The surface covered by this nanobody lay mainly along one helix of the head-tail connector protein from Pectinatus frisingensis, and extended to the end of a second helix and the loop after it. It offered acidic and polar side chains alongside a patch of nonpolar ones.

Target sequence: MSVTLDEAKLYLRVDSTVEDDLINNLIAASESYLKDAVTDYDVNISNDNFAAKAKIAQLTIITEMYENRNSTQDGAKDYGYVIRTLITQMQYWSSS

Starting nanobody sequence: EVQLQESGGGLVQAGGSLRLSCAASGSSLSDYIFGWYRQAPGKQREVVAVIFNDSKAYYVDSVKGRFTISRDNAKNTVYLQMNSLKPEDTAVYYCNVASLSSPGYSEWGKGTLVTVSS

Computed backbone of the complex, before any changes:
């Protein structure tokens, strides 16, 4: 289950259409990143609690990409503690 | 202002390869995110791949391992190498650019048709 454009815009507090193309690119990038970071994502996404964590994680990644799109210029992509914690919980979902 | 022109589309048999190009014109493009999208008949336009200004690339699951997006900033060109093509890949492919420095700015190309025959 992917984050929709409307969900991302609500989370980012964007209420116009002028950034829709940028945000759609970020949705795609964040989904790919999360699926690469979490083994068995496609199997576990049918669980409602896993799906809820996945959506929060994706929205948080989108926010980091959106707010840091021009920051540093060195391309640092070290996401915050909350994102790393959510990814870890999803990665070890079946073992806990 | 950026203008985008796609090329490289055509008819290819399943299992074949094509390389799409998206030539951009304008000022510096190093601050842009580029994307390849596709639209099959009767379907909504969908993302295929995205590449950031640091060349990190992201893909939808259906093309991972088969498609590669790349950019050549010196030539202001973005490429999509499409290998192991399937009939399901048949679509008009569009290049998109979105500005990192002016968030309301984006442009689309006119599209190039890719047809994969079985």
């Amino acid at each position: 289950m992917s984050v929709t454009l409307d969900e991302a815009k609500l989370y980012l507090r964007v209420d116009s259409t002028v950034e829709d193309d940028l945000i759609n690119n970020l949705i795609a990038a964040s989904e790919s990143y999360l699926k690469d970071a979490v083994t068995d994502y496609d199997v576990n996404i049918s669980n409602d609690n896993f799906a809820a964590k996945a959506k929060i994680a994706q929205l948080t990644i989108i926010t980091e990409m959106y707010e840091n799109r021009n920051s540093t210029q060195d391309g640092a992509k070290d996401y915050g503690y909350v994102i790393r914690t959510l990814i870890t919980q999803m990665q070890y979902w079946s073992s806990s | 202002e950026v203008q985008l022109q796609e090329s490289g589309g055509g008819l290819v048999q399943a299992g074949g390869s094509l390389r799409l190009s998206c030539a951009a014109s304008g000022s510096s493009l190093s601050d842009y995110i580029f994307g390849w999208y596709r639209q099959a008949p009767g379907k909504q336009r969908e993302v295929v791949a995205v590449i950031f200004n640091d060349s990190k690339a992201y893909y939808v699951d259906s093309v991972k391992g088969r498609f590669t997006i790349s950019r050549d900033n010196a030539k202001n060109t973005v490429y999509l190498q499409m290998n192991s093509l399937k009939p399901e890949d048949t679509a008009v492919y569009y290049c998109n650019v979105a500005s990192l420095s002016s968030p309301g700015y984006s442009e689309w190309g006119k599209g190039t048709l890719v047809t994969v025959s079985s």

Residues are numbered sequentially along each chain, without an antibody numbering scheme. In the starting design, the nanobody's CDR3 loop lay against target E19, D21, L22 and R69, while CDR2 covered target L26, A29 and S32. Target N25 sat between them, surrounded by residues from all three CDRs and the framework. Farther along the helix, framework residues D61 and K64 formed salt bridges with target K35 and D36.

All structures and binding effects described here came from computation, not experiment. Each round made one or two replacements in the working design, the best nanobody up to that point, and was compared with it.

## Round 1: Y58L

Y58L, in CDR2, was predicted to diminish binding sharply. The tyrosine had rested against target A29 and S32, and with leucine the nanobody could no longer be placed reliably on the target. Small side chains leave a helix face open to a broad, flat ring, which a shorter, branched leucine probably could not imitate. The starting sequence remained the working design.

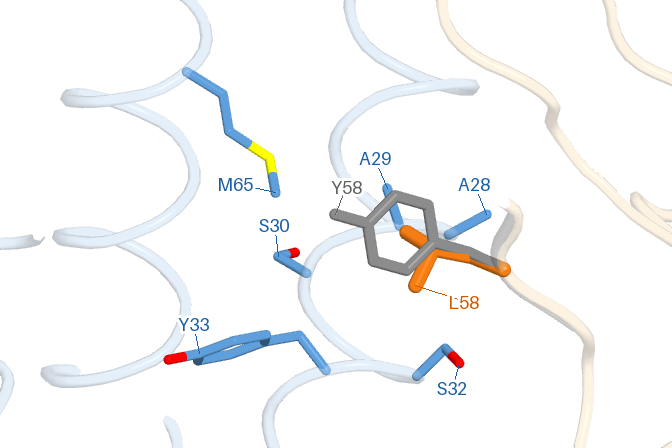
Y58L laid onto the earlier pose near target A29, S32 and Y33, with the old side chain in gray, the new one in orange and target residues in blue. Here and below, any dashes link polar atoms that lie close in one sampled model; a bond that most other predictions lack is treated as absent in the text.

## Round 2: S106Y

A large predicted loss of binding followed S106Y in CDR3. The serine had sat against target D21 and hydrogen-bonded to it, whereas the variant had no dependable modelled position. Tyrosine also carries a hydroxyl, but holds it much farther from the backbone, so this close approach to the aspartate may have required a short side chain. S106 was kept.

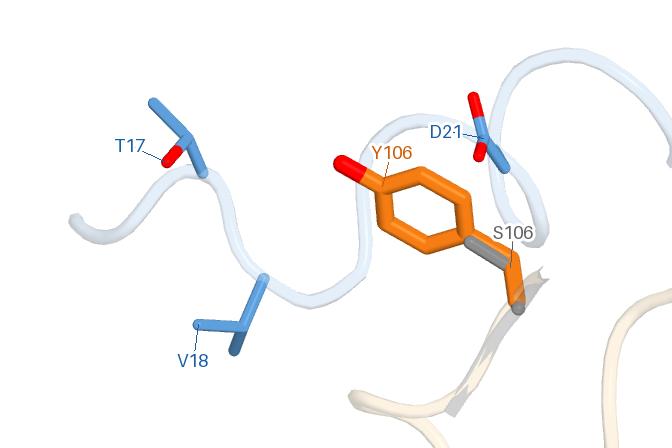
S106Y superimposed on the earlier pose beside target T17, V18 and D21.

## Round 3: G35N/L100V

Together, G35N in CDR1 and L100V in CDR3 were predicted to diminish binding greatly. G35 had made no consistent contact with the target, while L100 had leaned on target R69. No convincing complex emerged. Valine may have fallen short of the arginine, or asparagine may have crowded the nanobody where glycine had needed no room. The two effects could not be separated, and both replacements were discarded.

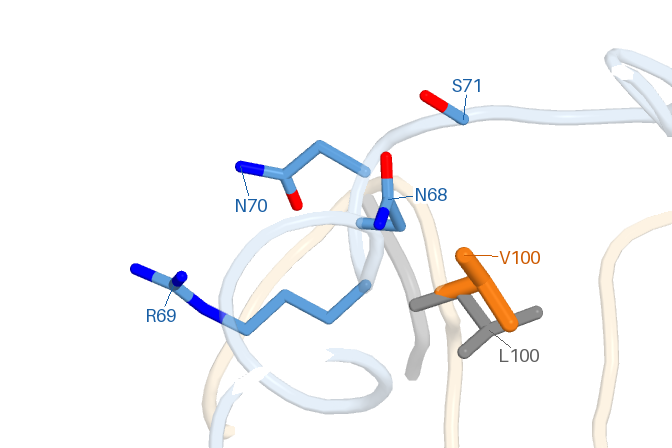
L100V with target N68, R69, N70 and S71.

## Round 4: Y59E/S101T

Y59E in CDR2, paired with S101T in CDR3, was predicted to diminish binding. Position 59 kept its hydrogen bond to target S32, which used the backbone and so did not require tyrosine. Threonine at 101 only grazed target N70, as serine had, and nanobody K64 even gained a hydrogen bond to target S32. These contacts did not explain the decline, and the pair was not retained.

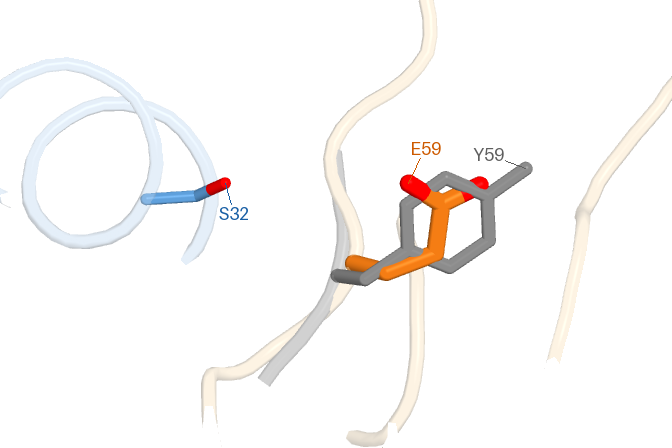
Y59E beside target S32.

## Round 5: N96F

Replacing N96 in CDR3 with phenylalanine (N96F) was predicted to diminish binding severely. The asparagine had hydrogen-bonded to target N25, and without it the binding mode became uncertain. Two amides can pair closely because each both donates and accepts hydrogen bonds. A bulky, nonpolar ring offers no such pairing, which plausibly accounted for the loss. N96 stayed in place.

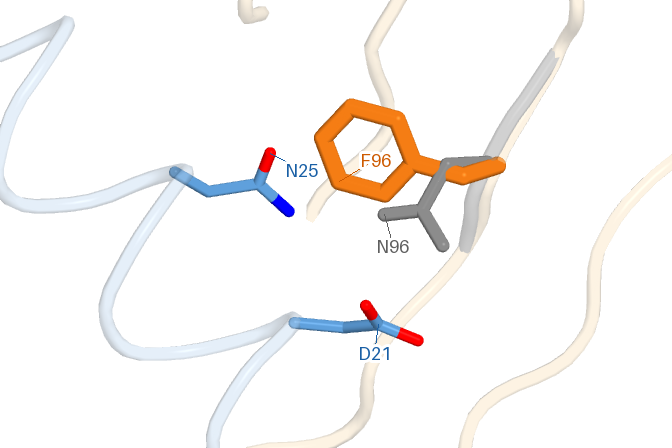
N96F overlaid on the earlier pose near target D21 and N25.

## Round 6: F52M

F52M, in CDR2, was predicted to boost binding. Phenylalanine had touched target L26 and A29, whereas methionine lay against L26 and reached M65 on the second helix. Its flexible, unbranched chain may have followed this nonpolar patch better than a rigid ring could. Since this was the only replacement, the gain could be assigned to it, and the variant became the working design.

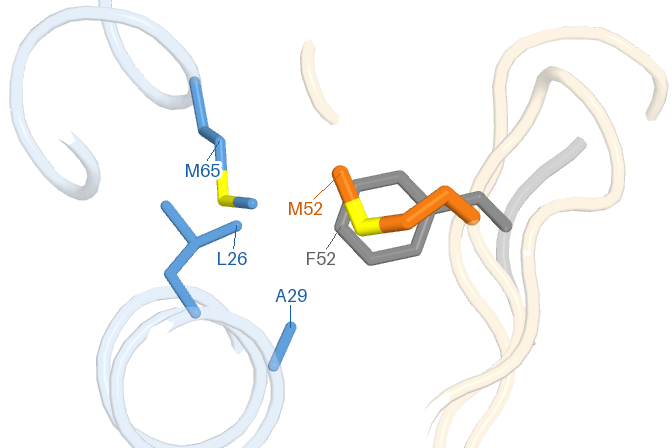
F52M among target L26, A29 and M65.

## Round 7: I33V/S101G

The combination of I33V in CDR1 and S101G in CDR3 was predicted to boost binding. Valine preserved the contacts that isoleucine had been making with target L22 and N25, and position 101 merely brushed target R69 both before and after. The contacts thus gave no clear explanation. Smaller residues might have eased the fit, but neither could be credited individually. Both were carried forward.

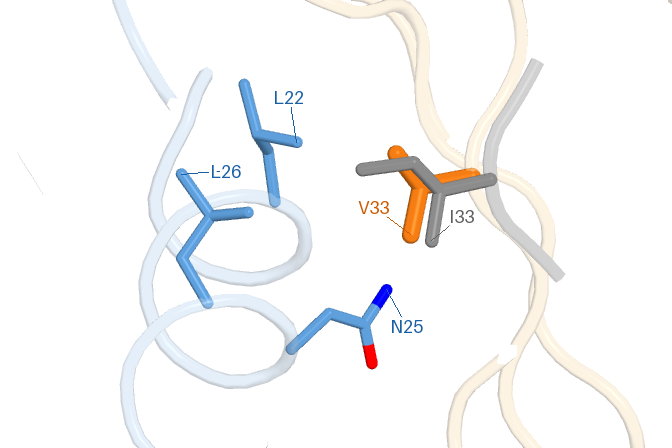
I33V facing target L22, N25 and L26.

## Round 8: M52L/A98I

Predicted binding fell steeply with M52L in CDR2 and A98I in CDR3. M52 had spanned target L26 and M65, and A98 had sat against target L22. The variant settled into no trustworthy arrangement. Both replacements introduced branching: leucine may have lacked methionine's reach, while isoleucine may have been too wide for the space alanine had occupied. The working design kept M52 and A98.

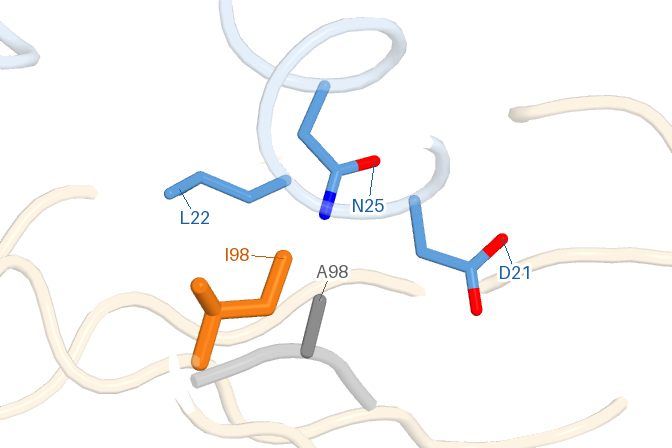
A98I near target D21, L22 and N25.

## Round 9: A98W

On its own, A98W was predicted to diminish binding drastically. Alanine's methyl group had met target L22, but with tryptophan the complex could not be modelled with confidence. Although a large nonpolar ring might seem a natural partner for leucine, the result suggested that CDR3 already lay too near the helix to accommodate one. The replacement was rejected.

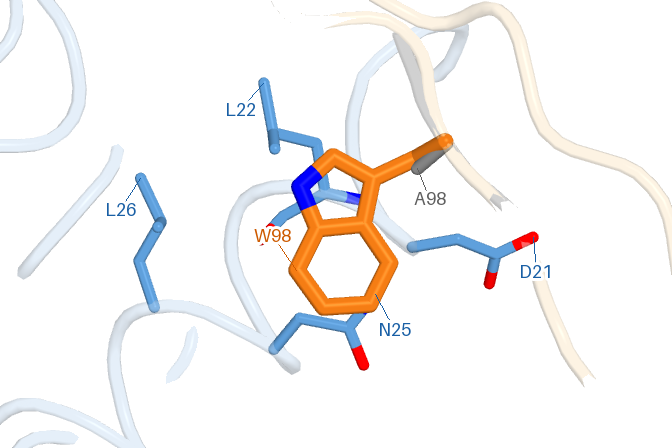
A98W placed on the earlier pose against target D21, L22, N25 and L26.

## Round 10: S99A/S106E

Two CDR3 replacements, S99A/S106E, were predicted to diminish binding markedly. S99 had made only glancing contact with target L22, whereas S106 had hydrogen-bonded to target D21. The variant's position on the target was unresolved. Glutamate would have exchanged a hydrogen-bond donor for a negative charge beside an aspartate, making it the likelier cause, though S99A may have contributed. Both serines were retained.

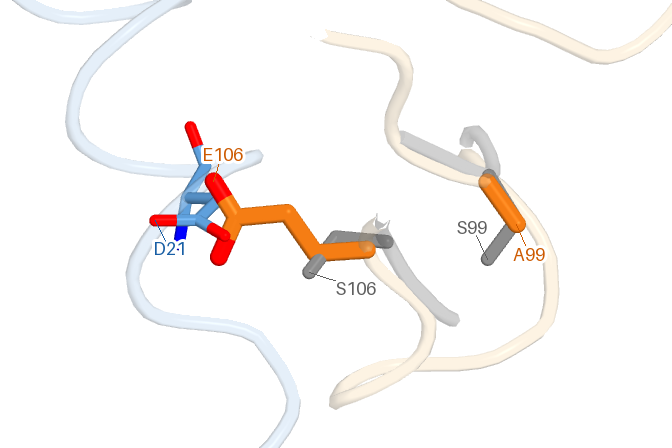
S99A/S106E laid onto the earlier pose, with target D21.

## Round 11: S28I/A98S

S28I in CDR1 and A98S in CDR3 were jointly predicted to boost binding. Position 28 had no lasting target contact with either side chain. Serine at 98 kept alanine's contact with target L22 and added a hydrogen bond to target N25, while nanobody P103 gained contacts with target E19 and L22. A hydroxyl small enough to fit this tight space offered a plausible explanation, although A98S was not tested alone. Both replacements entered the working design.

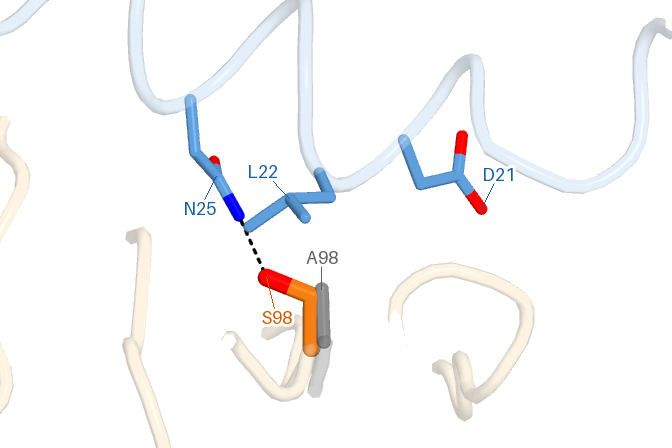
A98S alongside target D21, L22 and N25.

## Round 12: S98E/P103G

For S98E/P103G, both in CDR3, the prediction was greatly diminished binding. S98 had engaged target L22 and N25, and P103 had rested on target E19 and L22. No reliable binding mode remained. Glutamate would have brought bulk and negative charge close to target D21, while glycine would have removed proline's contact surface and loosened the loop. Either could have been responsible, and neither was kept.

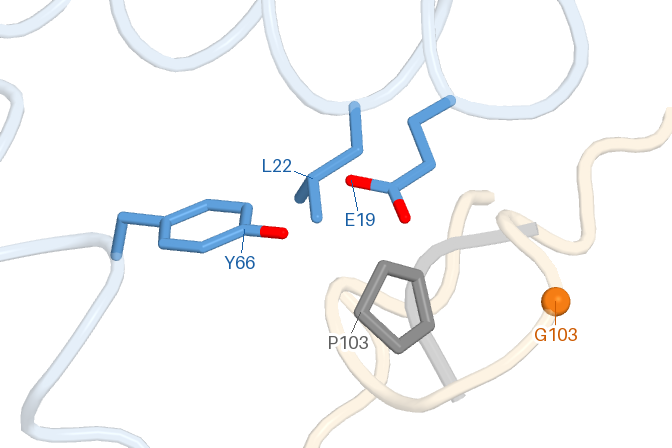
P103G superimposed on the earlier pose near target E19, L22 and Y66.

## Round 13: Y59F/G101H

Y59F in CDR2, combined with G101H in CDR3, was predicted to diminish binding. The backbone hydrogen bond from position 59 to target S32 survived. Where glycine had scarcely reached target R69, histidine pressed against R69 and N70 and hydrogen-bonded to N70 and the R69 backbone. Meanwhile, nanobody P103 lost contact with target L22.

The new loop contacts may have come at the expense of CDR3's fit on the helix, although the missing tyrosine hydroxyl could also have mattered. The working design was unchanged.

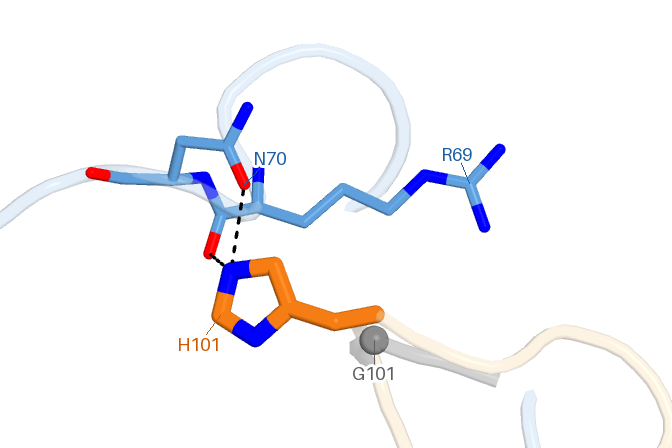
G101H with target R69 and N70.

## Round 14: S99T

The conservative CDR3 replacement S99T was predicted to diminish binding. Like serine, threonine hardly touched target L22, and the differences appeared at neighbouring positions. Nanobody L100 lost a backbone hydrogen bond to target R69, and P103 lost its contact with target L22. This suggested that S99 helped to set the loop's shape despite contributing little surface itself. It was left as serine.

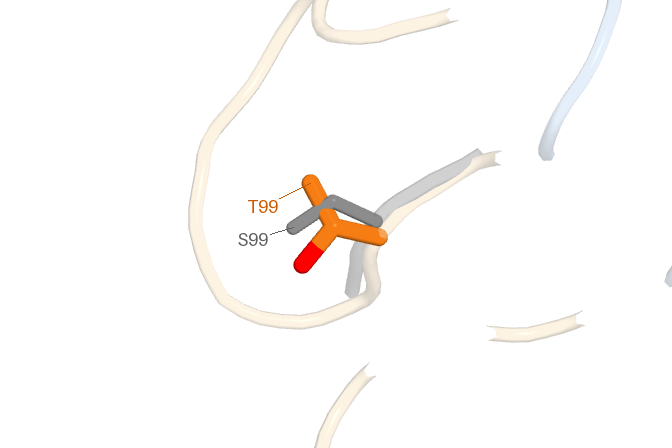
S99T, with no target residue close enough to be drawn.

## Round 15: N96G

With N96G in CDR3, predicted binding dropped sharply. Removing the side chain eliminated the amide that had bonded to target N25, and the nanobody's placement became doubtful. Glycine could not have crowded the site as phenylalanine might have in round 5, so the two results together pointed to a need for the polar contact itself. The working design retained N96.

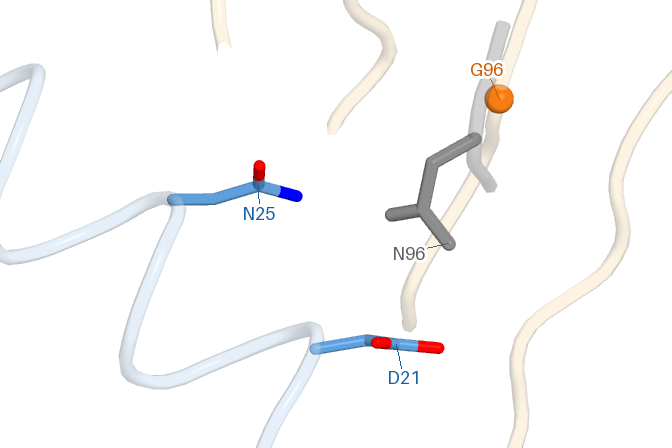
N96G near target D21 and N25.

## Round 16: Y59F/S98D

Y59F in CDR2 and S98D in CDR3 were predicted to diminish binding heavily. Y59 had bonded to target S32 through its backbone, and S98 had contacted target L22 and N25. This variant yielded no credible complex, whereas Y59F had been compatible with one in round 13. Suspicion therefore fell mainly on the aspartate, which was larger than serine and would have placed a like charge near target D21. Neither replacement was adopted.

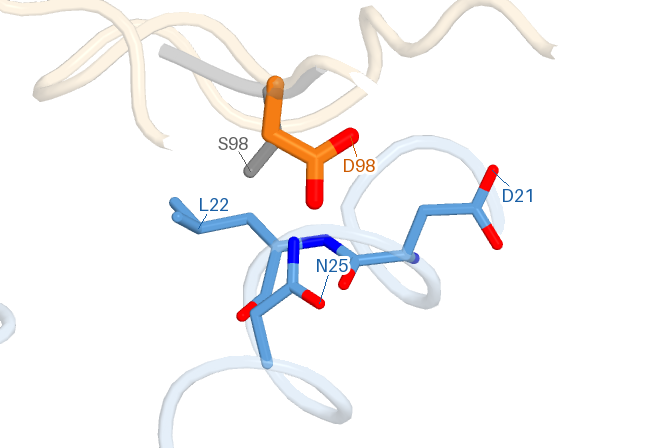
S98D overlaid on the earlier pose beside target D21, L22 and N25.

## Round 17: Y58R/S99Y

A steep fall in binding was predicted for Y58R in CDR2 with S99Y in CDR3. In the working design, Y58 covered target A29, S32 and Y33, while S99 just skirted target L22. The variant could not be positioned with any certainty. A flexible, charged arginine was probably a poor substitute for the ring, and tyrosine at 99 may have distorted CDR3. Both positions had already proved sensitive individually, and the pair was set aside.

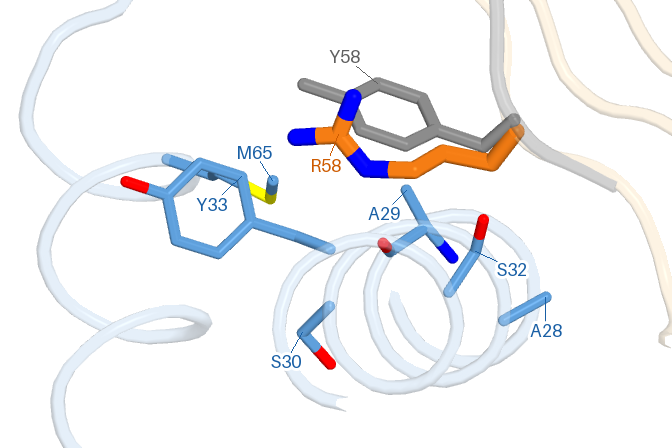
Y58R placed on the earlier pose over target A29, S32, Y33 and M65.

## Round 18: N96R/S98A

N96R/S98A, both in CDR3, was predicted to diminish binding substantially. Both original side chains had hydrogen-bonded to target N25, with S98 also touching target L22, and the variant had no well-defined pose. Alanine at 98 had been tolerated in earlier working designs, which implicated N96R more strongly. Arginine can donate hydrogen bonds, but was probably too long to stand in for the compact amide. Neither change was carried forward.

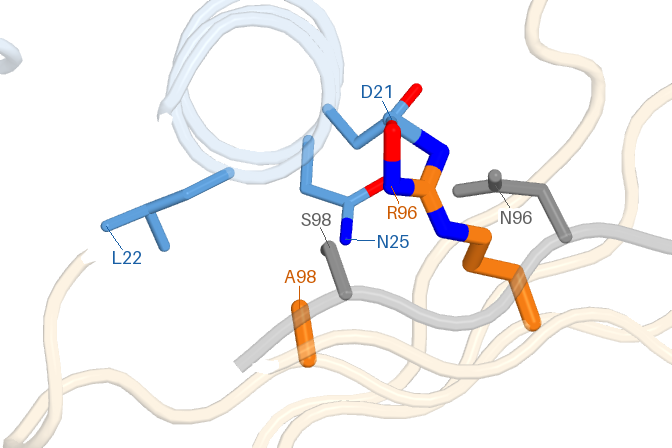
N96R/S98A with target D21, L22 and N25.

## The resulting design and the target's preferences

The best design overall was that of round 11, which carried S28I/I33V/F52M/A98S/S101G. It had a confidently modelled interface and was predicted to bind far better than the starting nanobody.

Final nanobody sequence: EVQLQESGGGLVQAGGSLRLSCAASGSILSDYVFGWYRQAPGKQREVVAVIMNDSKAYYVDSVKGRFTISRDNAKNTVYLQMNSLKPEDTAVYYCNVSSLGSPGYSEWGKGTLVTVSS

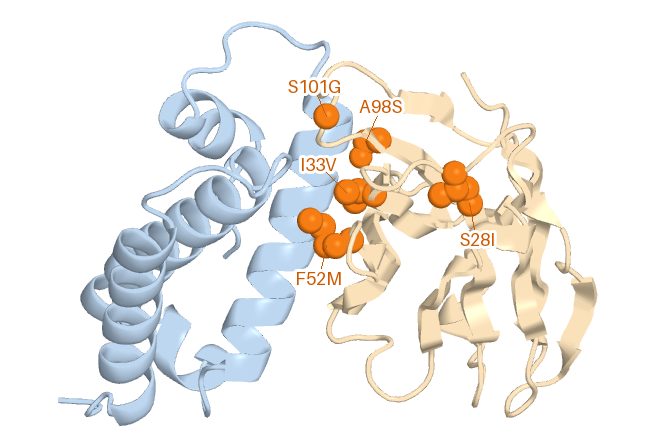
The whole final complex, with the target in pale blue, the nanobody in pale orange and side chains that differ from the start as orange spheres.

The predictions favored compact polar partners for target N25 and D21. Nanobody N96, S98 and Y37 hydrogen-bonded to N25, with V33 and V50 alongside, while S106 and W108 bonded to D21. At the nonpolar patch they favored flexible methionine at 52, reaching target L26, A29 and M65, and tyrosine at 58, lying across target A29, S32 and Y33. Nanobody L100 and P103 covered target L22 and extended to R69 and E19, respectively, apparently supported by serine at 99. The salt bridges from D61 and K64 to target K35 and D36 persisted but, like the other framework contacts, were not tested by replacement.

The predictions argued against bulky or acidic side chains at 98 and 106, against giving up the amide at 96 or the ring at 58, and against enlarging residue 99. Added contacts with the target's loop did not by themselves ensure a gain. What the predictions favored was a CDR3 held close to the helix, with small side chains making well-placed hydrogen bonds.